# Mutating a nanobody against a DUF86 domain-containing protein

A helical surface that mixes small polar side chains, charges and patches of hydrocarbon poses a chemical problem: a binder must cover the nonpolar parts without leaving the polar groups it buries unpaired. The target here is a DUF86 domain-containing protein from an unclassified Planctomycetota bacterium. All structures and binding outcomes below come from computation, not experiment.

Target sequence: MVNQEIITRLFSLLNQYLSELKAEQQITWDDFSKGVKFKRYIERTLQMAIEVCFDAGNHIISDEGWPEAKTNREIFVRLSEKRVISASLLEDLLQMSSFRNRVVHDYADINPEVVFGILRNHLKDFESYISEILKWIESQN

Starting nanobody: QVQLQESGGGLVQAGGSLRLSCAASGSILEFNNAGWYRQAPGKQREFVAISLLFLTHYAGSVKGRFTISRDNAKNTVYLQMNSLEPEDTAVYYCNVNRGRGSYWGQGTQVTVSA

Co-folded model of the target and the binder:
Amino acid sequence: MVNQEIITRLFSLLNQYLSELKAEQQITWDDFSKGVKFKRYIERTLQMAIEVCFDAGNHIISDEGWPEAKTNREIFVRLSEKRVISASLLEDLLQMSSFRNRVVHDYADINPEVVFGILRNHLKDFESYISEILKWIESQN
Amino acid sequence: QVQLQESGGGLVQAGGSLRLSCAASGSILEFNNAGWYRQAPGKQREFVAISLLFLTHYAGSVKGRFTISRDNAKNTVYLQMNSLEPEDTAVYYCNVNRGRGSYWGQGTQVTVSA
């Protein structure tokens, strides 16, 4: 049985990162590309948001007694296999997992257009993650 | 540091209503979440409701009867409790989170008599 206190606390943290990213969502490409400091702020905040998604997914897998995910990517695959998240959301989250891996391993070589595109167009993926999981929790009651 | 104080608890007959308030000592605009939990005697604290910027979520046992809301101008979070049942008897706690920090009030007693 999912521990709702832990999950809602993690989603409060994710919501905080999402709010911070949304505050910058309307930035122009020109302003975004001016300097490295802002790009790194957005990269790091995205990384932290994605990692909270991993943490929440791992808690669900553990509390339900499902087989352990051996990679971060497998967390999202397992949630989709169990119908916790939709197949279309899974596809988006796998791309987020790949982005996070590049941030962790390729610090100096992240294409700023990718970061800008995620900021402009993919913050809704985090909202969907929260809402689909909460809807699934509700269906288990 | 934010400090939370719950109020509005008390004794009510089954089927009645109460509105709990949670006053914050700092601006609740800093917090993009708020939650309510409860603890009945001899039981673990359980989730009741949470408000995020884009959605609310309720425990199954209270869905349809309880409503969480917030008034940023009054720096206050509310829990409207309708159709109260004796099983709703508990100490109710308000919660907000920022970063990895979690902030809780001292609680307000709600007692529902048959």

Numbering is sequential along each chain, not by an antibody scheme. The nanobody's CDR1 meets target S12 and N15, its CDR2 reaches across to target E127, I130 and L134, and framework residues cover target Q4, E5 and T8. The starting nanobody is the initial lead.

## Round 1: L52F, T56I, N97L

These mutations are predicted to weaken binding and are not kept. In CDR2, F52 retains the leucine's contacts with target N15 and I130 and adds F11 and L134, while binder L55 loses L134. The larger ring may displace its neighbor. L97 in CDR3 adds target L13 to its S12 contact, and position 56 makes no steady contact before or after.

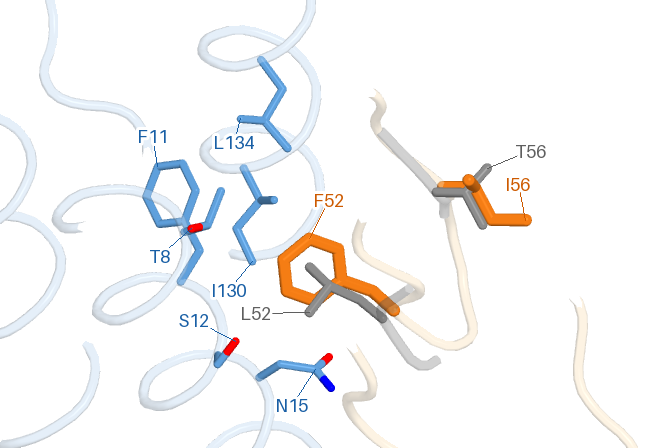
L52F and T56I near target F11, N15, I130 and L134, with old side chains gray, new ones orange and target residues blue. Each close-up shows one of several predicted models, with close polar atoms joined by dashes; the text counts only contacts that most of the models share.

## Round 2: N32Y, L52N, L53G

By the model, this variant is far less likely to bind, and it is dropped. No reliable pose emerges. In the current lead, the N32 backbone hydrogen-bonds to target N15, L52 rests against N15 and I130, and L53 grazes N15. Losing nonpolar cover and loosening CDR2 with glycine could both contribute.

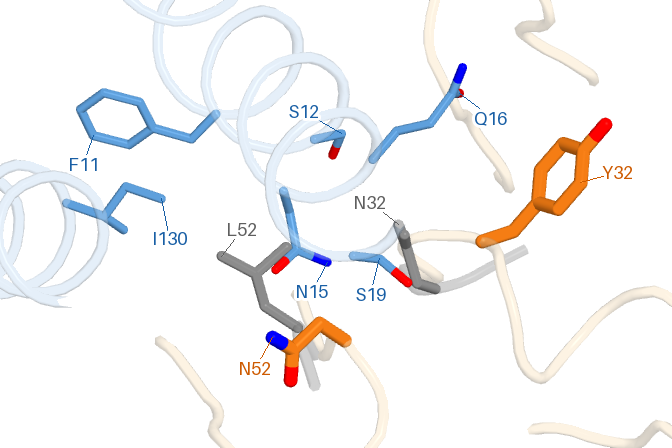
L52N and N32Y laid onto the earlier pose, near target S12, N15 and I130.

## Round 3: L52F, N97L

Predicted affinity decreases sharply, so the current lead stands. F52 touches target F11, N15 and L134 but loses I130, binder L55 again loses L134, and L97 contacts target S12 and L13. The milder loss in round 1 suggests that T56I softens the penalty, for reasons its contacts do not reveal.

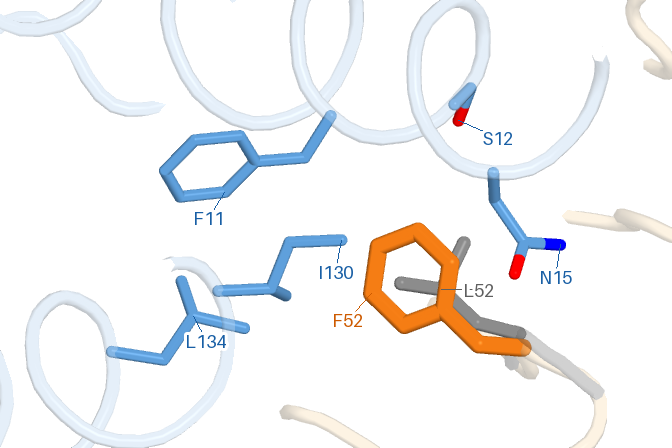
L52F beside target F11, N15, I130 and L134.

## Round 4: E30D, L53D, R100L

This set is predicted to stabilize the complex and becomes the current lead. Where L53 only brushed target N15, D53 hydrogen-bonds to it and forms a salt bridge with K22. A carboxylate suits this amide and amine pair, but it cannot take sole credit, although positions 30 and 100 show no steady contacts.

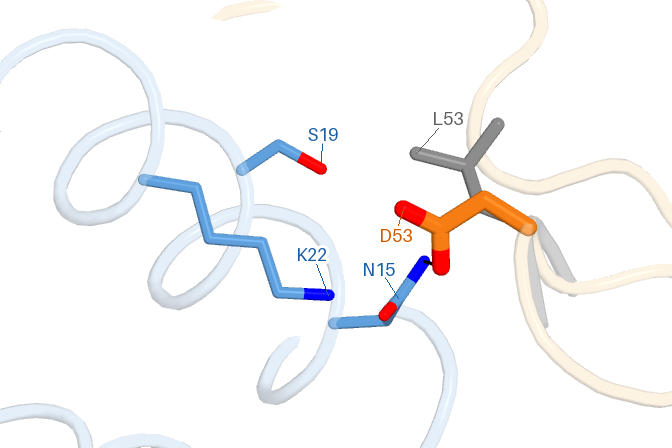
L53D with target N15, S19 and K22.

## Round 5: N33H, F54Y, R98K

The model makes binding much less likely, and the set is discarded. H33 trades the asparagine's hydrogen bond to target Q16 for one to S12, and binder N97 loses its packing against S12. Y54 keeps target E127 but loses I130, perhaps because its hydroxyl fits poorly there. K98, like the arginine, only skims Q16.

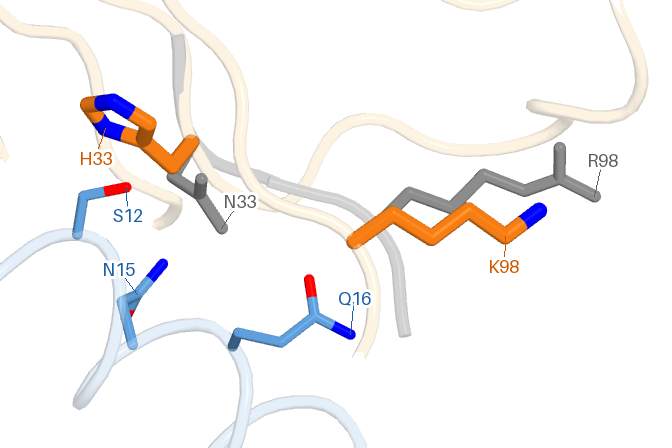
N33H and R98K near target S12, N15 and Q16.

## Round 6: D53L, L100R

These two reversions are predicted to weaken binding greatly and are rejected. L53 gives up the bonds to target N15 and K22, while R100 just reaches L13. Binder L55, H57 and N97 also lose contacts. Only E30D remains from round 4, so that gain appears to need D53, L100 or both.

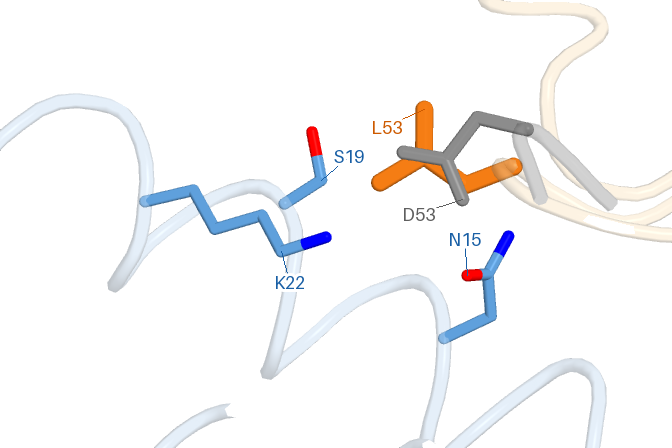
D53L facing target N15, S19 and K22.

## Round 7: G101D

Predicted affinity decreases, and G101 stays. Neither residue contacts the target steadily, so any effect is probably indirect, through the shape or charge of CDR3. Binder N33 loses its hydrogen bond to target Q16 and L52 leaves I130, while binder N32 and the G99 backbone pick up Q16.

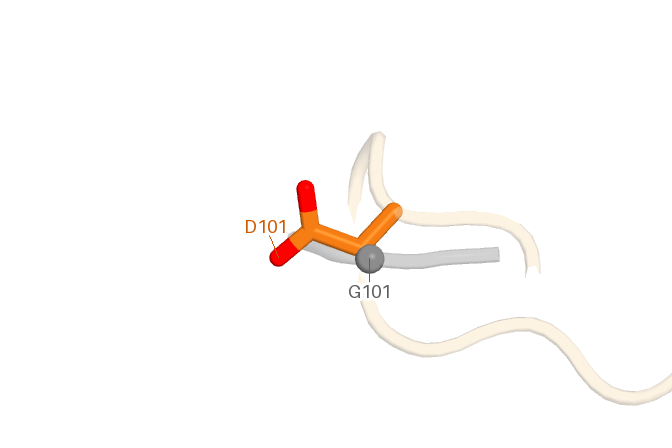
G101D with the old binder laid onto the new pose and no target residue close enough to draw.

## Round 8: N33Q, F54L, G99L

The trio is predicted to destabilize the complex severely and is set aside. The variant has no dependable pose. It lengthens the side chain that met target S12 and Q16, removes the ring lying on E127 and I130, and adds bulk at a glycine near Q16 and E20. Any of these could be responsible.

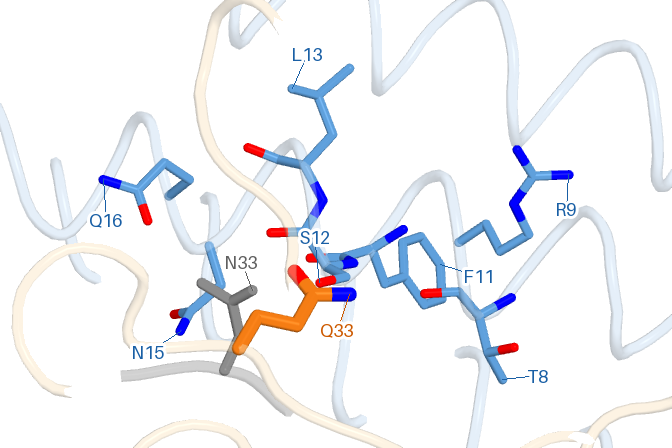
N33Q laid onto the earlier pose, near target S12, N15 and Q16.

## Round 9: D53N, F54V, N97Y

This variant is far less likely to bind, by the model, and the current lead is unchanged. Its placement is again uncertain. N53 lacks the charge that paired with target K22, V54 offers E127 and I130 less surface, and Y97 may crowd S12, to which N97 was hydrogen-bonded.

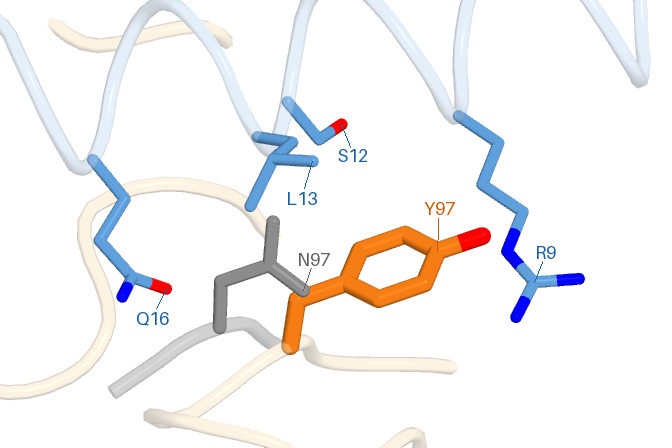
N97Y near target R9, S12, L13 and Q16.

## Round 10: N33T

This single mutation is predicted to strengthen binding and joins the current lead. T33 still lies against target S12, but its hydrogen bond goes to N15 instead of Q16. Binder N97 loses its hydrogen bond to S12. Threonine's short, branched side chain plausibly suits this spot by offering both a hydroxyl and a methyl group.

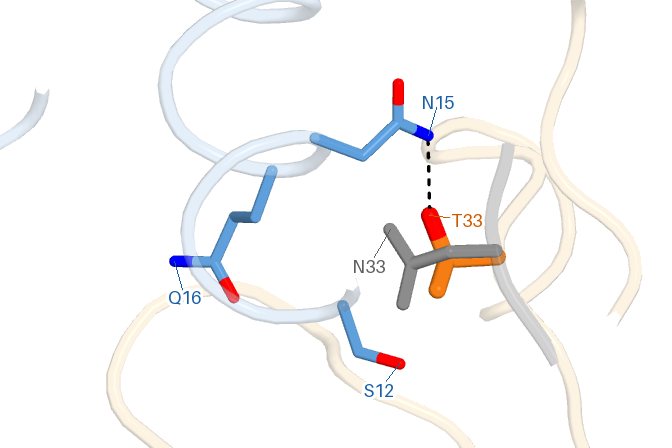
N33T with target S12, N15 and Q16.

## Round 11: N97L, G101D

Predicted affinity increases, and both mutations are carried forward. The pose shifts, and L97 spans target T8, R9 and S12, where asparagine touched only S12. Binder N32 and T33 gain hydrogen bonds to S12, and F54 reaches target L18. Binder R45 moves away from the like-charged target R9, while Y37 and F47 each give up a contact.

D101 still has no steady partner. Both mutations appeared in earlier losses, so their value probably depends on each other or on the surrounding sequence.

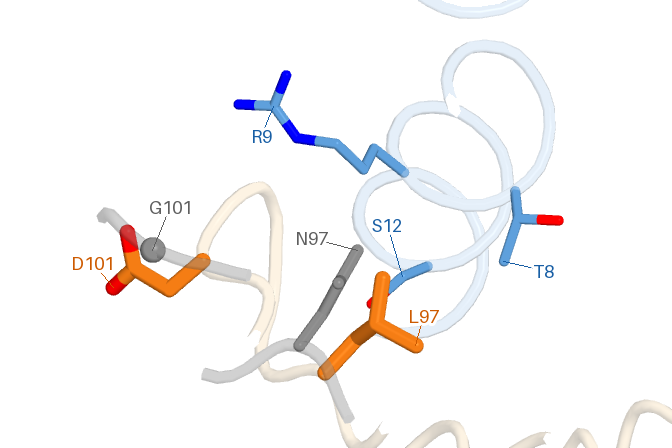
N97L and G101D near target T8, R9 and S12, with the old binder laid onto the new pose.

## Round 12: L97P, G99K

The pair is predicted to destabilize the complex and is not adopted. P97 retains the leucine's partners and adds a backbone hydrogen bond to target S12. K99 exchanges the glycine's backbone bonds to S12 and Q16 for one to R9, contacts L10 and L13, and forms a salt bridge with target D55. These gains apparently fail to offset the loss of the N32 and T33 bonds to S12 and of F54's contact with L18.

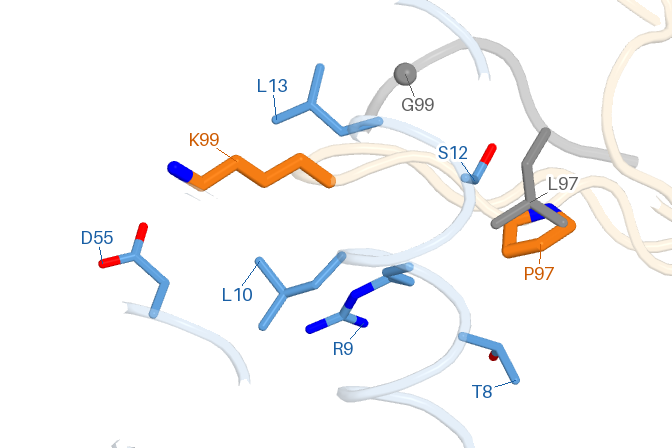
G99K and L97P near target R9, S12, L13 and D55, with the old binder laid onto the new pose.

## Round 13: T33S, A34V, D53P

Binding becomes much less likely in the model, and none of these is kept. S33 holds the hydrogen bond to target S12 but loses the packing there and the bond to N15, consistent with a role for threonine's methyl. Position 34 stays out of steady contact. P53 presses against N15, which D53 now only grazes, and binder N32 loses its backbone bond to that residue.

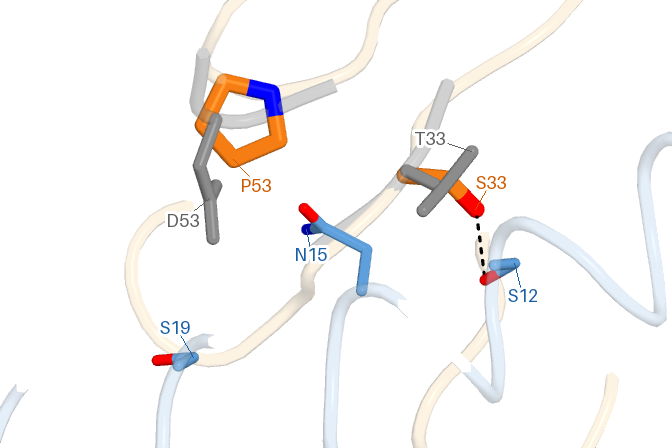
T33S and D53P with target S12, N15 and S19.

## Round 14: T33N, D53L

Restoring these starting residues is predicted to weaken binding, so the current lead remains. N33 keeps the packing on target S12 and the bond to N15, but not the bond to S12. L53 settles against N15, while binder N32 loses both its hydrogen bonds and Y37 loses its bond to target T8. The thinner polar network may explain the decline.

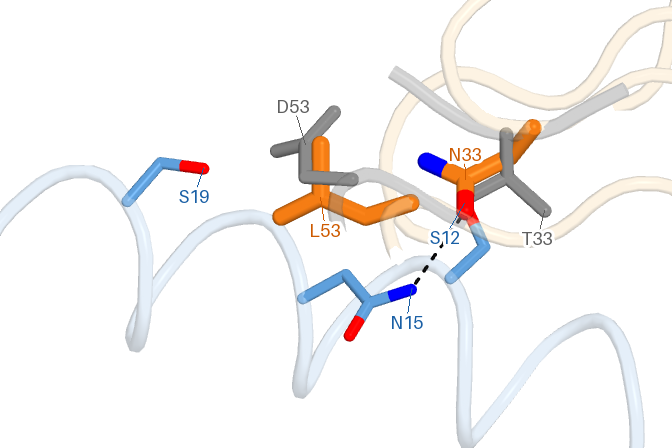
T33N and D53L beside target S12, N15 and S19.

## Round 15: R98P

Predicted affinity decreases steeply, and R98 is retained. The arginine only brushes target S12 and Q16, and proline only Q16, so the cause is more likely backbone constraint in CDR3. Binder L97 gains a backbone bond to S12 but loses T8, N32 loses its bond to S12, and F54 leaves L18.

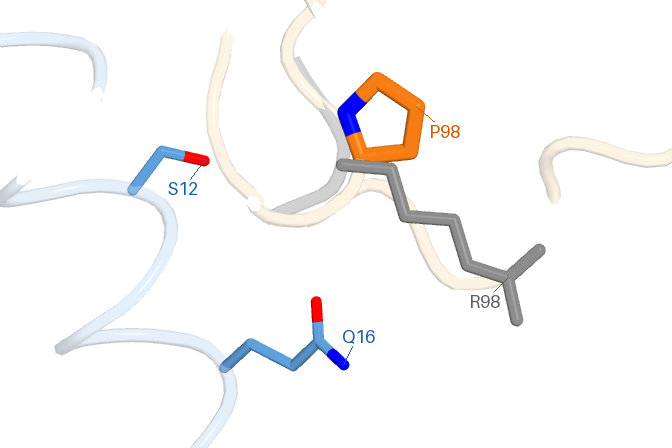
R98P near target S12 and Q16.

## What the predictions favor

The best design is the round 11 lead, carrying E30D, N33T, L53D, N97L, R100L and G101D. Its modelled interface is confident, and it is predicted to bind far more strongly than the starting nanobody.

Final nanobody: QVQLQESGGGLVQAGGSLRLSCAASGSILDFNTAGWYRQAPGKQREFVAISLDFLTHYAGSVKGRFTISRDNAKNTVYLQMNSLEPEDTAVYYCNVLRGLDSYWGQGTQVTVSA

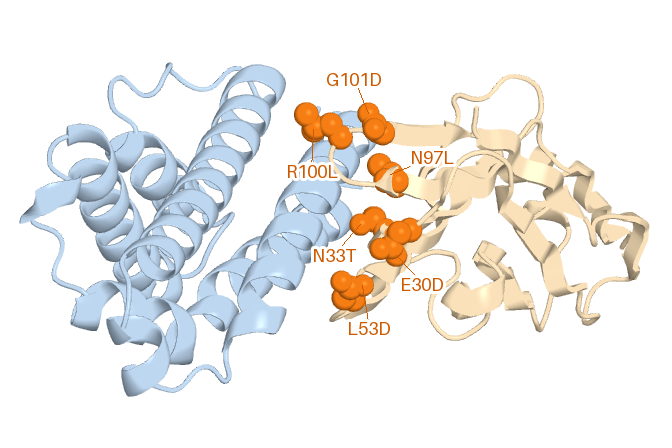
The whole final complex, with the target pale blue, the binder pale orange and side chains that differ from the start as orange spheres.

The predictions favor compact polar groups around target S12 and N15, supplied by binder N32 and T33, with the G99 backbone bonding to S12 and Q16. Nonpolar side chains flank this center: L97 on target T8, R9 and S12, L100 on R9, L10 and L13, L52 on N15, and F54 on L18, E127 and I130. Aspartate is favored at binder position 53, although its salt bridge to K22 does not persist. At the edges, the unmutated binder R45 and K63 pair with target E5 and E138, Y37 bonds to T8, and H57 covers L134.

The predictions argue against proline at 98 and, less firmly because other mutations accompanied them, against replacing L52, F54 or G99, or using anything but threonine at 33. Extra contacts are a poor guide when they come at the expense of the hydrogen bonds around target S12 and N15.